# Mutating an antibody Fv against an archaeal MazG-like protein

The binder covers a helical surface rich in glutamate and aspartate, with aromatic and a few basic side chains among them. This surface belongs to an archaeal NTP pyrophosphohydrolase MazG-like domain-containing protein, and the sequence used may be just one domain of it. All structures and binding outcomes here are computed, not measured.

Target: MDLELKELQSKMKEMYFEKDSQRGIYATFTWLVEEVGELAEALLSNNLDSIQEELADVIAWTVSIANLEGIDIEEALKKKYKL

Starting antibody Fv: VH: QVQLVQSGAEVKKPGSSVKVSCKASGGTSRKFIIGWVRQAPGQGLEWVGSVIMHRGRANYARKFQGRVTITADKSSNIAYMELTSLRFEDTAVYYCAREIDDPSVNPSGQDPTALEVWGQGTTVTVSS VL: QSALTQPPSASGSPGQSVTISCTGTYNDVERYIYVSWYQQHAGKVPKLMIFETSNRASGVPDRFSGSKSGNTASLTVSGLQAEDEADYYCSSPSVVTQTSVFGGGTKLTVL

A model of the two together, with the target as the first chain:
């Protein structure tokens, strides 16, 4: 089954929205920034398994931000990039 | 499956320090949290602190702040808990335990959830 | 600092149901959203029974159930059996402070 962006966003909301809400928007963003640092470390070490994992986590934290703000990422992308 | 093996029992004098190790093996994900819990004889469980293994970031219960240091060696999957200025009331069994790291429950591996896998415990006895 | 309050003891006869409570203070907003429960037999290491308030850990019989109402979480053991005699601890993490706390424990006696 292909993973659709709306479905991904919905699944992340089901799994994590309460924790993300408890944490708050700015702390959630801080964890996204920390995860970007993890991706940088993986890239600098040329560790392909870690790079794959950190890319997924960066996307997941970005989706969490969108859920906290009530933003549909697919619609935002379509609107911004004329897709 | 995942196992946590702790270092052996310690007998220490008041005022000294103890350092307990906890090695994780058997299919551990790259990102996980080790927590430390102690239990004095006849008493309940008391949370001491934790460490996010891949970051080395530790957090401590306020009661132990300033006396405990928890560290991680992520290359060997060993966590350490060091308690200084030992007192008679520090006599306890010290457990390490791993937080749930199943991605469907804890996708980042960095959120405290629940202590799923427990080490065998390390008895620390403080006596003169 | 807030604590989780459990009754020090509980008891029941085989086949009955027993509920153990775990109550937090009201001054810790959001701390008690997720509660876990641990079983500890005498001389043994603790075992996770319930995580995130109501989810059974792997291998835990369905006669163990968890729930929460307001600032009080509950562990219910139905169809009580002799091997259920143990100490039970609740615990609650905070994703804000990255810390956890345990309740004082409840000794469950099977009569």
């Amino acid at each position: 089954m292909d993973l659709e962006l709306k479905e991904l966003q919905s699944k992340m909301k089901e799994m994590y929205f309460e924790k993300d809400s408890q944490r708050g928007i700015y702390a959630t963003f801080t964890w996204l920034v920390e995860e970007v640092g993890e991706l940088a470390e993986a890239l600098l070490s040329n560790n392909l398994d870690s790079i794959q994992e950190e890319l997924a986590d960066v996307i997941a934290w970005t989706v969490s931000i969108a859920n906290l703000e009530g933003i549909d990422i697919e619609e935002a992308l379509k609107k911004k990039y004329k897709l | 499956q995942v196992q946590l093996v702790q270092s052996g029992a310690e007998v220490k004098k008041p005022g000294s320090s103890v350092k307990v190790s906890c090695k994780a093996s058997g299919g551990t994900s790259r990102k996980f949290i080790i927590g430390w819990v102690r239990q004095a004889p006849g008493q309940g469980l008391e949370w001491v602190g934790s460490v996010i293994m891949h970051r080395g970031r530790a957090n401590y219960a306020r009661k132990f702040q300033g006396r405990v240091t928890i560290t991680a060696d992520k290359s060997s999957n060993i966590a350490y808990m060091e308690l200084t200025s030992l007192r008679f009331e520090d006599t306890a069994v010290y457990y390490c335990a791993r937080e749930i790291d199943d991605p469907s429950v804890n996708p980042s591996g960095q959120d405290p959830t629940a202590l799923e896998v427990w080490g065998q415990g390390t008895t620390v006895t403080v006596s003169s | 600092q807030s604590a989780l309050t459990q009754p020090p003891s509980a008891s029941g006869s085989p086949g009955q149901s027993v509920t153990i409570s775990c109550t937090g203070t009201y001054n810790d907003v959001e701390r008690y959203i997720y509660v876990s429960w641990y079983q500890q037999h005498a001389g043994k290491v603790p075992k996770l029974m319930i995580f995130e308030t109501s989810n059974r850990a792997s291998g835990v019989p369905d006669r163990f159930s968890g729930s929460k109402s307001g600032n009080t979480a509950s562990l219910t053991v139905s169809g009580l059996q002799a091997e259920d005699e143990a100490d039970y601890y609740c615990s609650s993490p905070s994703v804000v402070t990255q810390t956890s706390v345990f309740g004082g424990g409840t000794k469950l006696t099977v009569l």

Numbering runs sequentially along each chain. Binder residues are labelled heavy-chain or light-chain, and unlabelled residues are the target's. Each trial is compared with the parent, the best design up to that point.

## Heavy-chain R30E/R57G

Heavy-chain Arg30, in CDR-H1, forms salt bridges with Glu53 and Glu54, while heavy-chain Arg57, in CDR-H2, only grazes Trp31. Predicted affinity for the R30E/R57G variant goes down, and it is not kept. No reliable bound structure emerges. A glutamate facing acidic residues is plausibly repelled, but the glycine may also contribute.

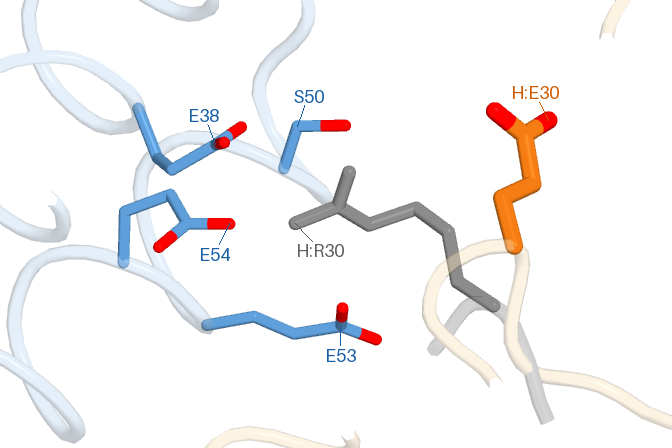
Heavy-chain R30E with target Glu38, Ser50, Glu53 and Glu54, showing the old side chain in gray, the new one in orange and target residues in blue. The close-ups each come from a single predicted structure, whose polar contacts are dashed; the text goes by what most predictions agree on, which may be fewer bonds.

## Light-chain E30N

Light-chain Glu30, in CDR-L1, rests against Gln22. Introducing E30N leaves predicted affinity essentially unchanged, so the parent stays. The asparagine makes no lasting contact, which suggests that the original packing contributes little.

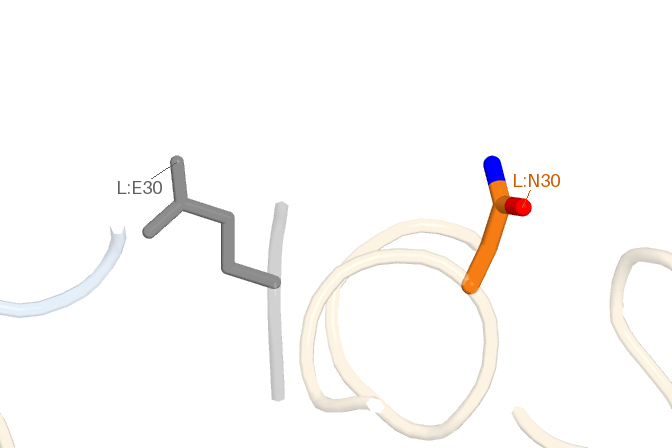
Light-chain E30N, with the old binder laid onto the new pose and no target residue near enough to draw.

## Light-chain I33M

Light-chain Ile33, in the same loop, also packs against Gln22. With I33M, modelled binding comes out about equal to the parent's, and isoleucine is retained. The methionine does not settle on the target. Elsewhere, heavy-chain Gln110 gains a hydrogen bond to Glu35 and the backbone of heavy-chain Pro103 loses one to Tyr16, changes that may offset each other.

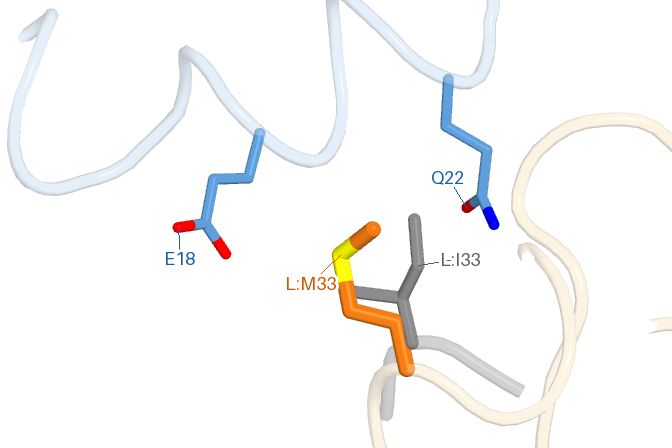
Light-chain I33M with target Glu18 and Gln22.

## Light-chain R31K

Light-chain Arg31, in CDR-L1, lies at the limit of contact with Gln22. Predicted affinity for the R31K variant stays about the same, and the parent stands. The lysine preserves the charge and hydrogen-bonds to Gln22 through its backbone, apparently to little benefit.

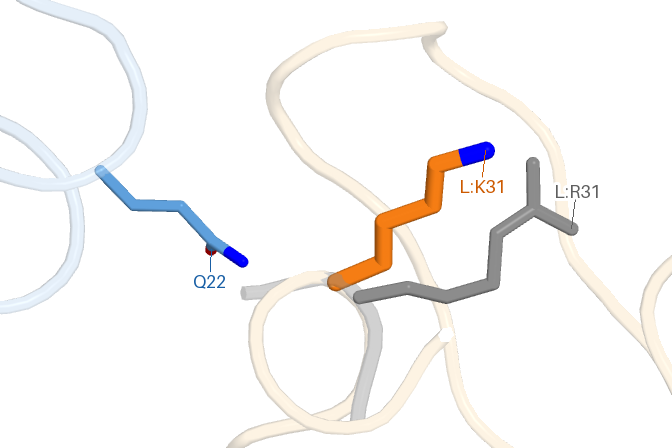
Light-chain R31K with target Gln22.

## Heavy-chain S29Y

Heavy-chain Ser29, in CDR-H1, has no persistent contact with the target. Introducing S29Y makes no clear difference to predicted affinity, and the mutation is dropped. The tyrosine finds no steady partner either, so its ring probably lies outside the interface.

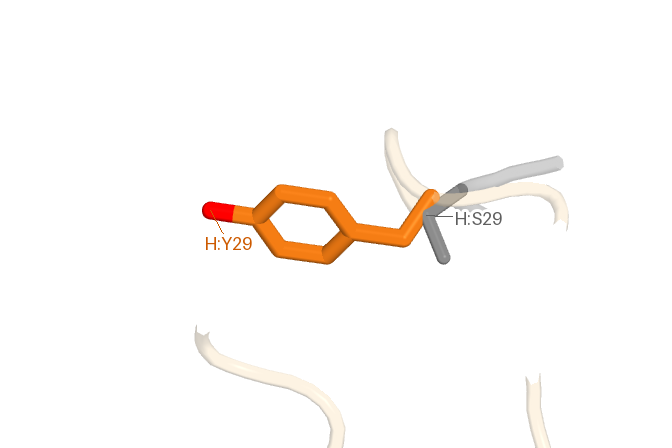
Heavy-chain S29Y, with no target residue near enough to draw.

## Heavy-chain P107L

Heavy-chain Pro107, in CDR-H3, packs against Tyr16. With P107L, computed binding comes out stronger, and this variant becomes the parent. The leucine keeps Tyr16 and also reaches Ala60 and Trp61. Next to it, heavy-chain Ser108 now hydrogen-bonds to Glu35 and Trp61 and packs against Asp57. Leucine likely fills this nonpolar patch more fully, and removing the proline ring may let the loop settle.

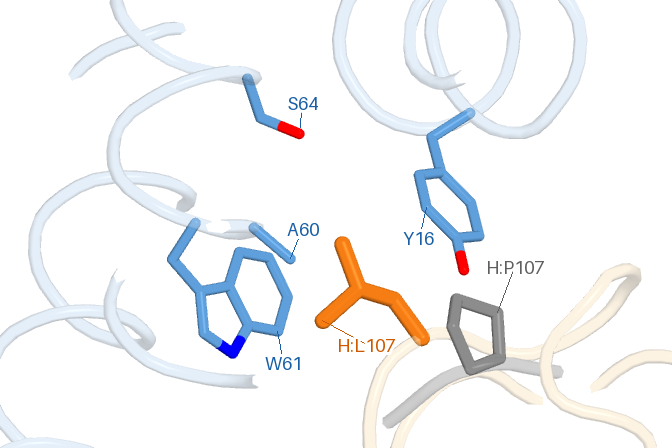
Heavy-chain P107L with target Tyr16, Ala60, Trp61 and Ser64.

## Light-chain V95I

Light-chain Val95, in CDR-L3, sits against Lys19, Gln22 and Arg23. Predicted affinity for the V95I variant holds roughly level, so valine remains. The isoleucine keeps Lys19 and Arg23, but both it and light-chain Val96 lose Gln22. Heavy-chain Gln110 trades its hydrogen bond to Glu35 for packing against Trp61. The extra bulk seems to rearrange contacts without improving the fit.

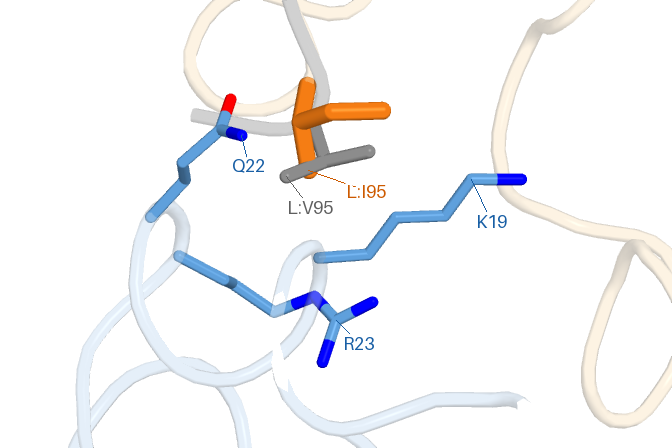
Light-chain V95I with target Lys19, Gln22 and Arg23.

## Light-chain E52Y

Light-chain Glu52, in CDR-L2, forms a salt bridge with Lys19. Introducing E52Y decreases predicted affinity, and the parent is retained. The tyrosine packs against Lys19 and hydrogen-bonds to the backbone of Met15, but these neutral contacts apparently do not make up for the lost charge pair.

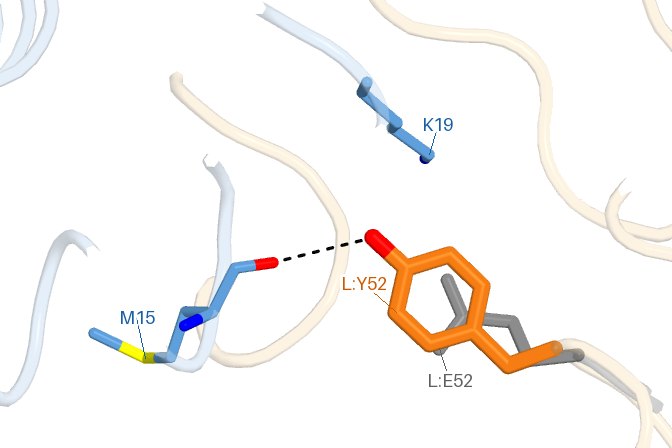
Light-chain E52Y with target Met15 and Lys19.

## Heavy-chain R55N/V105E

Heavy-chain Arg55, in CDR-H2, packs against Glu34 and Glu38, forms salt bridges with both and hydrogen-bonds to the Glu34 backbone. Heavy-chain Val105, in CDR-H3, makes a backbone hydrogen bond to Lys19. With R55N/V105E, modelled binding comes out weaker, and neither mutation is kept.

The asparagine holds only a hydrogen bond to Glu34, while the glutamate preserves the backbone bond to Lys19. Heavy-chain Ile52 loses Trp31, and heavy-chain Leu107 loses Ala60. Looser packing or added negative charge near an acidic surface could be responsible, and the trial cannot separate the mutations.

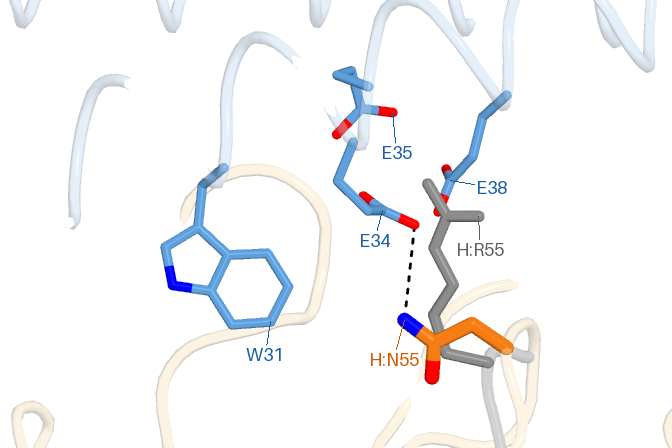
Heavy-chain R55N with target Trp31, Glu34, Glu35 and Glu38.

## Heavy-chain R55L

Heavy-chain Arg55, still paired with Glu34 and Glu38, is now replaced alone. Predicted affinity for the R55L variant goes up, making it the new parent. The leucine gives up the salt bridges and packs against Trp31 and Glu34. Among other shifts, heavy-chain Leu107 reaches Asp57, and heavy-chain Gln110 exchanges its bond to Glu35 for contact with Trp61. Covering the tryptophan ring is probably worth more here than the charge pairs, which compete with water.

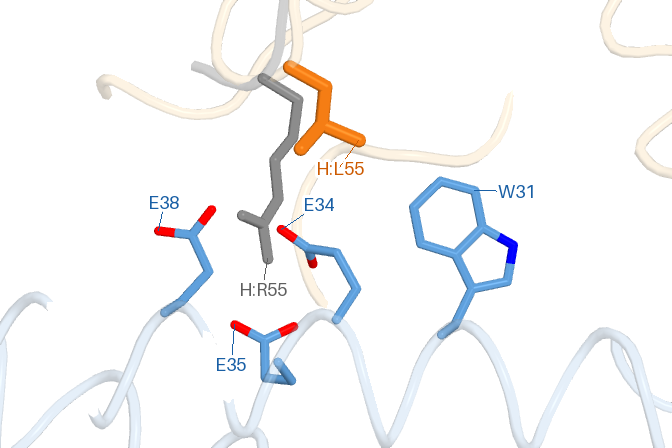
Heavy-chain R55L with target Trp31, Glu34, Glu35 and Glu38.

## Heavy-chain Q110K

Heavy-chain Gln110, in CDR-H3, lies against Trp31 and Trp61. Introducing Q110K increases predicted affinity, and the mutation is carried forward. The lysine packs against Trp31 and forms salt bridges with Glu34, Glu35 and Glu38. Glu38 also gains a salt bridge from heavy-chain Lys31 and a hydrogen bond from heavy-chain His54, although heavy-chain Thr113 loses its bond to Lys19. Lysine likely fits because its hydrocarbon stem can follow the ring while its charged tip meets the acidic cluster.

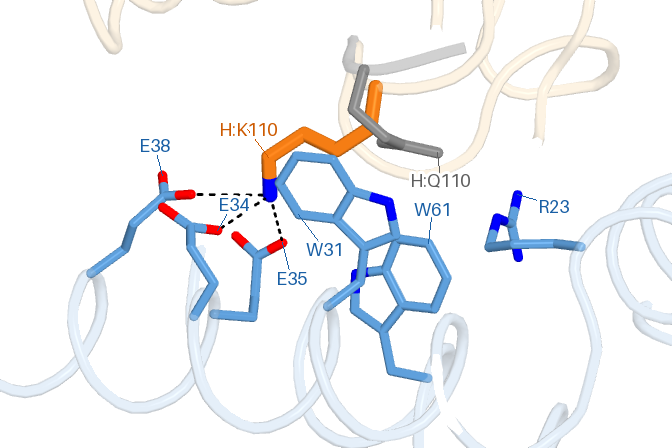
Heavy-chain Q110K with target Arg23, Trp31, Glu34, Glu35, Glu38 and Trp61.

## Heavy-chain R57K/N106Q

Heavy-chain Arg57 only brushes Trp31, and heavy-chain Asn106, in CDR-H3, is similarly marginal at Tyr16. With R57K/N106Q, computed binding comes out stronger, and both mutations enter the parent. The lysine packs against Trp31, the glutamine remains at the fringe of Tyr16, and heavy-chain Ser104 loses contact with Met15. Fuller coverage of Trp31 may explain the gain, but neither mutation is tested alone.

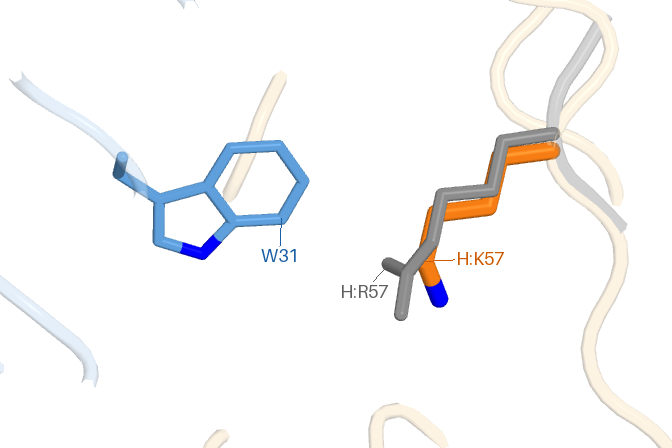
Heavy-chain R57K with target Trp31.

## Heavy-chain L55K

Heavy-chain Leu55 packs against Trp31 and Glu34. Predicted affinity for the L55K variant falls, so leucine stays. The lysine lies along Glu34 and Glu38 and forms a salt bridge with Glu34, but it leaves Trp31. As with arginine, a charge pair at this position appears less valuable than nonpolar contact with the ring.

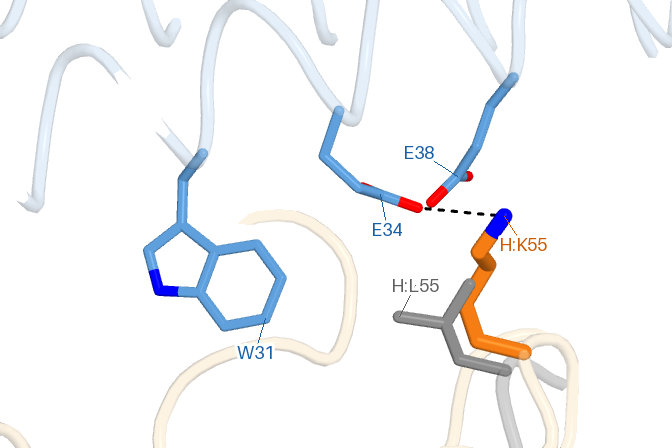
Heavy-chain L55K with target Trp31, Glu34 and Glu38.

## Heavy-chain L107N

Heavy-chain Leu107 contacts Tyr16, Ala60 and Trp61. Introducing L107N sharply decreases predicted affinity, and the parent stands. The asparagine still touches both aromatic residues but loses Ala60. CDR-H1 also shifts: heavy-chain Arg30 switches from Glu53 and Glu54 to Glu38 and Glu41, and heavy-chain Lys31 loses its salt bridge with Asp57. Burying a polar amide in this nonpolar patch is probably costly and may disturb how the Fv sits.

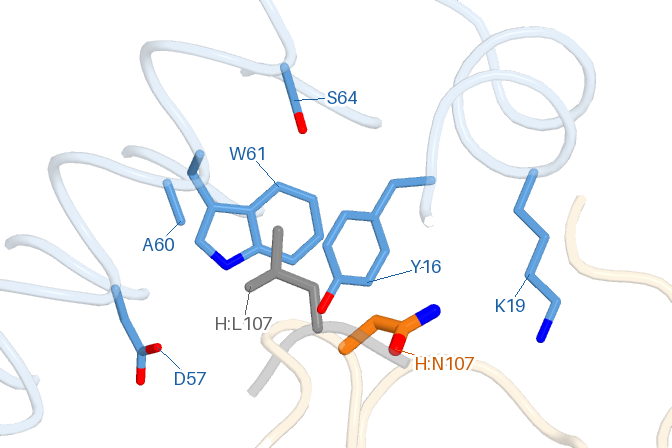
Heavy-chain L107N with target Tyr16, Lys19, Asp57, Ala60, Trp61 and Ser64.

## Light-chain I33S

Light-chain Ile33 still rests against Gln22. With I33S, modelled binding comes out about equal to the parent's, and the mutation is not adopted. The serine hydrogen-bonds to Glu18 instead, and heavy-chain Lys74, in the framework, gains a salt bridge with Glu41. Together with the methionine result, this suggests a permissive position.

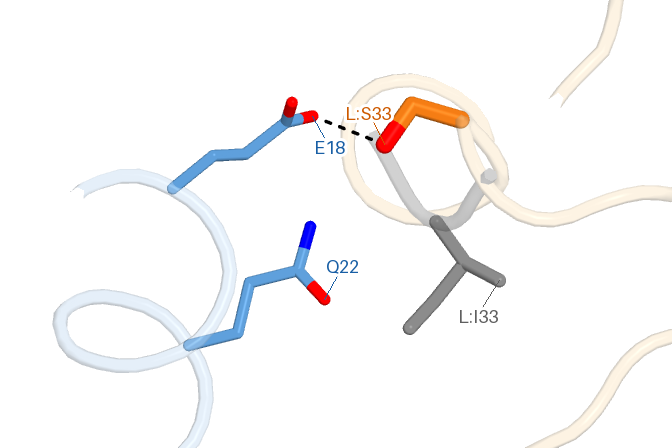
Light-chain I33S with target Glu18 and Gln22.

## Heavy-chain R30G/L55I

Heavy-chain Arg30 pairs with Glu53 and Glu54, and heavy-chain Leu55 packs against Trp31 and Glu34. Predicted affinity for the R30G/L55I variant goes down, and both mutations are discarded. The isoleucine keeps the leucine's partners, whereas the glycine makes no lasting contact. New contacts elsewhere, including heavy-chain Ile52 with Trp31, evidently do not compensate. The lost salt bridges are the likelier cause, although isoleucine's different shape cannot be excluded.

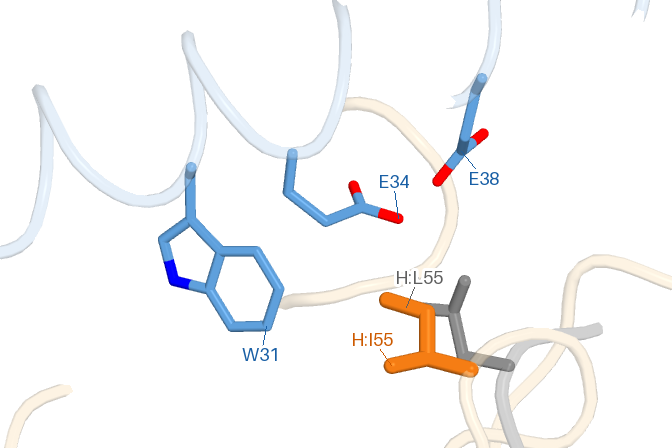
Heavy-chain L55I with target Trp31, Glu34 and Glu38.

## Heavy-chain K110R

In the parent, heavy-chain Lys110 packs against Trp31 and Trp61 and forms salt bridges with Glu34, Glu35 and Glu38. Introducing K110R lowers predicted affinity, so lysine is retained. The arginine keeps all these partners, and heavy-chain Thr113 regains its hydrogen bond to Lys19. The contacts do not explain the decline, though the bulkier guanidinium group may fit less well.

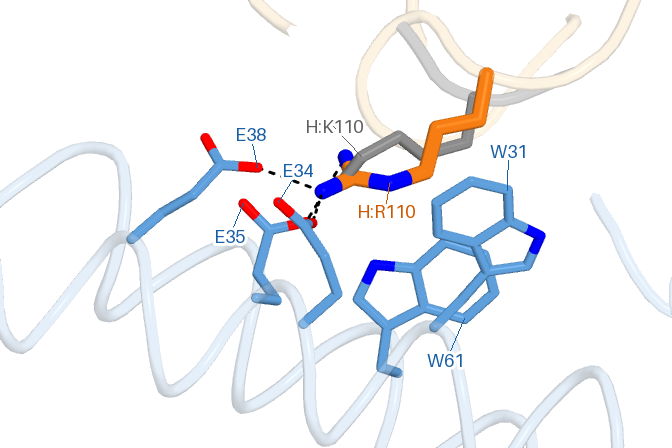
Heavy-chain K110R with target Trp31, Glu34, Glu35, Glu38 and Trp61.

## Heavy-chain S108N

Heavy-chain Ser108, in CDR-H3, hydrogen-bonds to Glu35 and Trp61 and packs against Asp57. With S108N, computed binding comes out far weaker, and serine stays. The asparagine packs against Asp57 and hydrogen-bonds to it, but loses the bonds to Glu35 and Trp61. Heavy-chain Leu107 also loses Ala60, and heavy-chain Lys110 loses Trp61. The larger side chain probably crowds a tight site and displaces its neighbours in the loop.

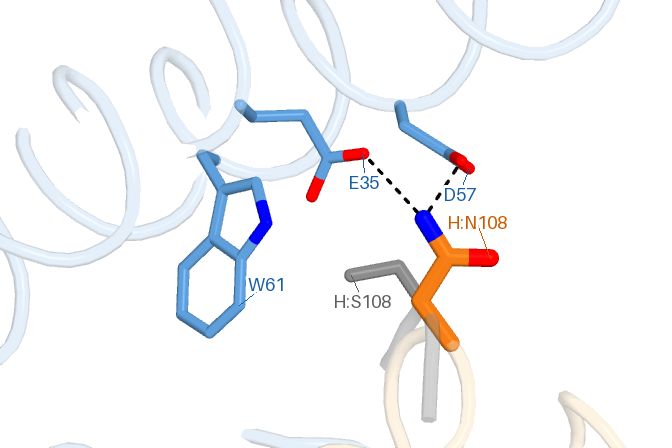
Heavy-chain S108N with target Glu35, Asp57 and Trp61.

## The final design

The best design carries heavy-chain R55L/R57K/N106Q/P107L/Q110K, with the light chain unchanged. It is predicted to bind far more strongly than the starting Fv, and its interface is modelled with confidence.

Final Fv: VH: QVQLVQSGAEVKKPGSSVKVSCKASGGTSRKFIIGWVRQAPGQGLEWVGSVIMHLGKANYARKFQGRVTITADKSSNIAYMELTSLRFEDTAVYYCAREIDDPSVQLSGKDPTALEVWGQGTTVTVSS VL: QSALTQPPSASGSPGQSVTISCTGTYNDVERYIYVSWYQQHAGKVPKLMIFETSNRASGVPDRFSGSKSGNTASLTVSGLQAEDEADYYCSSPSVVTQTSVFGGGTKLTVL

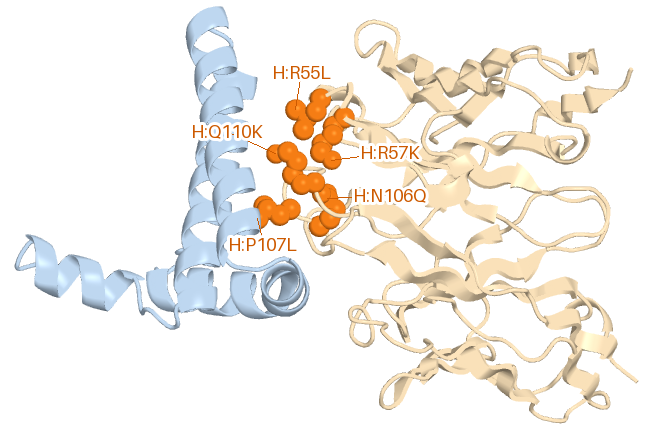
The final complex, with the target in pale blue, the binder in pale orange and the side chains that differ from the start as orange spheres.

## What the target wants from a binder

The predictions favor nonpolar contact with the target's aromatic residues, combined with well-placed positive charge. CDR-H3 supplies the core. Heavy-chain position 107 does best with leucine against Tyr16, Ala60 and Trp61, position 108 with a small serine bonded to Glu35 and Trp61, and position 110 with lysine reaching Glu34, Glu35 and Glu38. In CDR-H2, heavy-chain position 55 prefers leucine on Trp31, even though acidic partners lie within reach.

Around this core, the predictions support keeping light-chain Glu52 opposite Lys19. Heavy-chain Arg30 opposite Glu53 and Glu54, and heavy-chain Lys57 with its companion mutation N106Q, also appear useful, though this evidence comes only from paired mutations. Heavy-chain Lys31 sits among acidic residues but is never varied. The light-chain positions tested around Gln22, like heavy-chain position 29, tolerate their substitutions without predicted gain.

The changes to avoid, on these predictions, are above all asparagine at heavy-chain 107 or 108, followed by a basic side chain at heavy-chain 55, arginine at heavy-chain 110 and loss of the light-chain salt bridge to Lys19.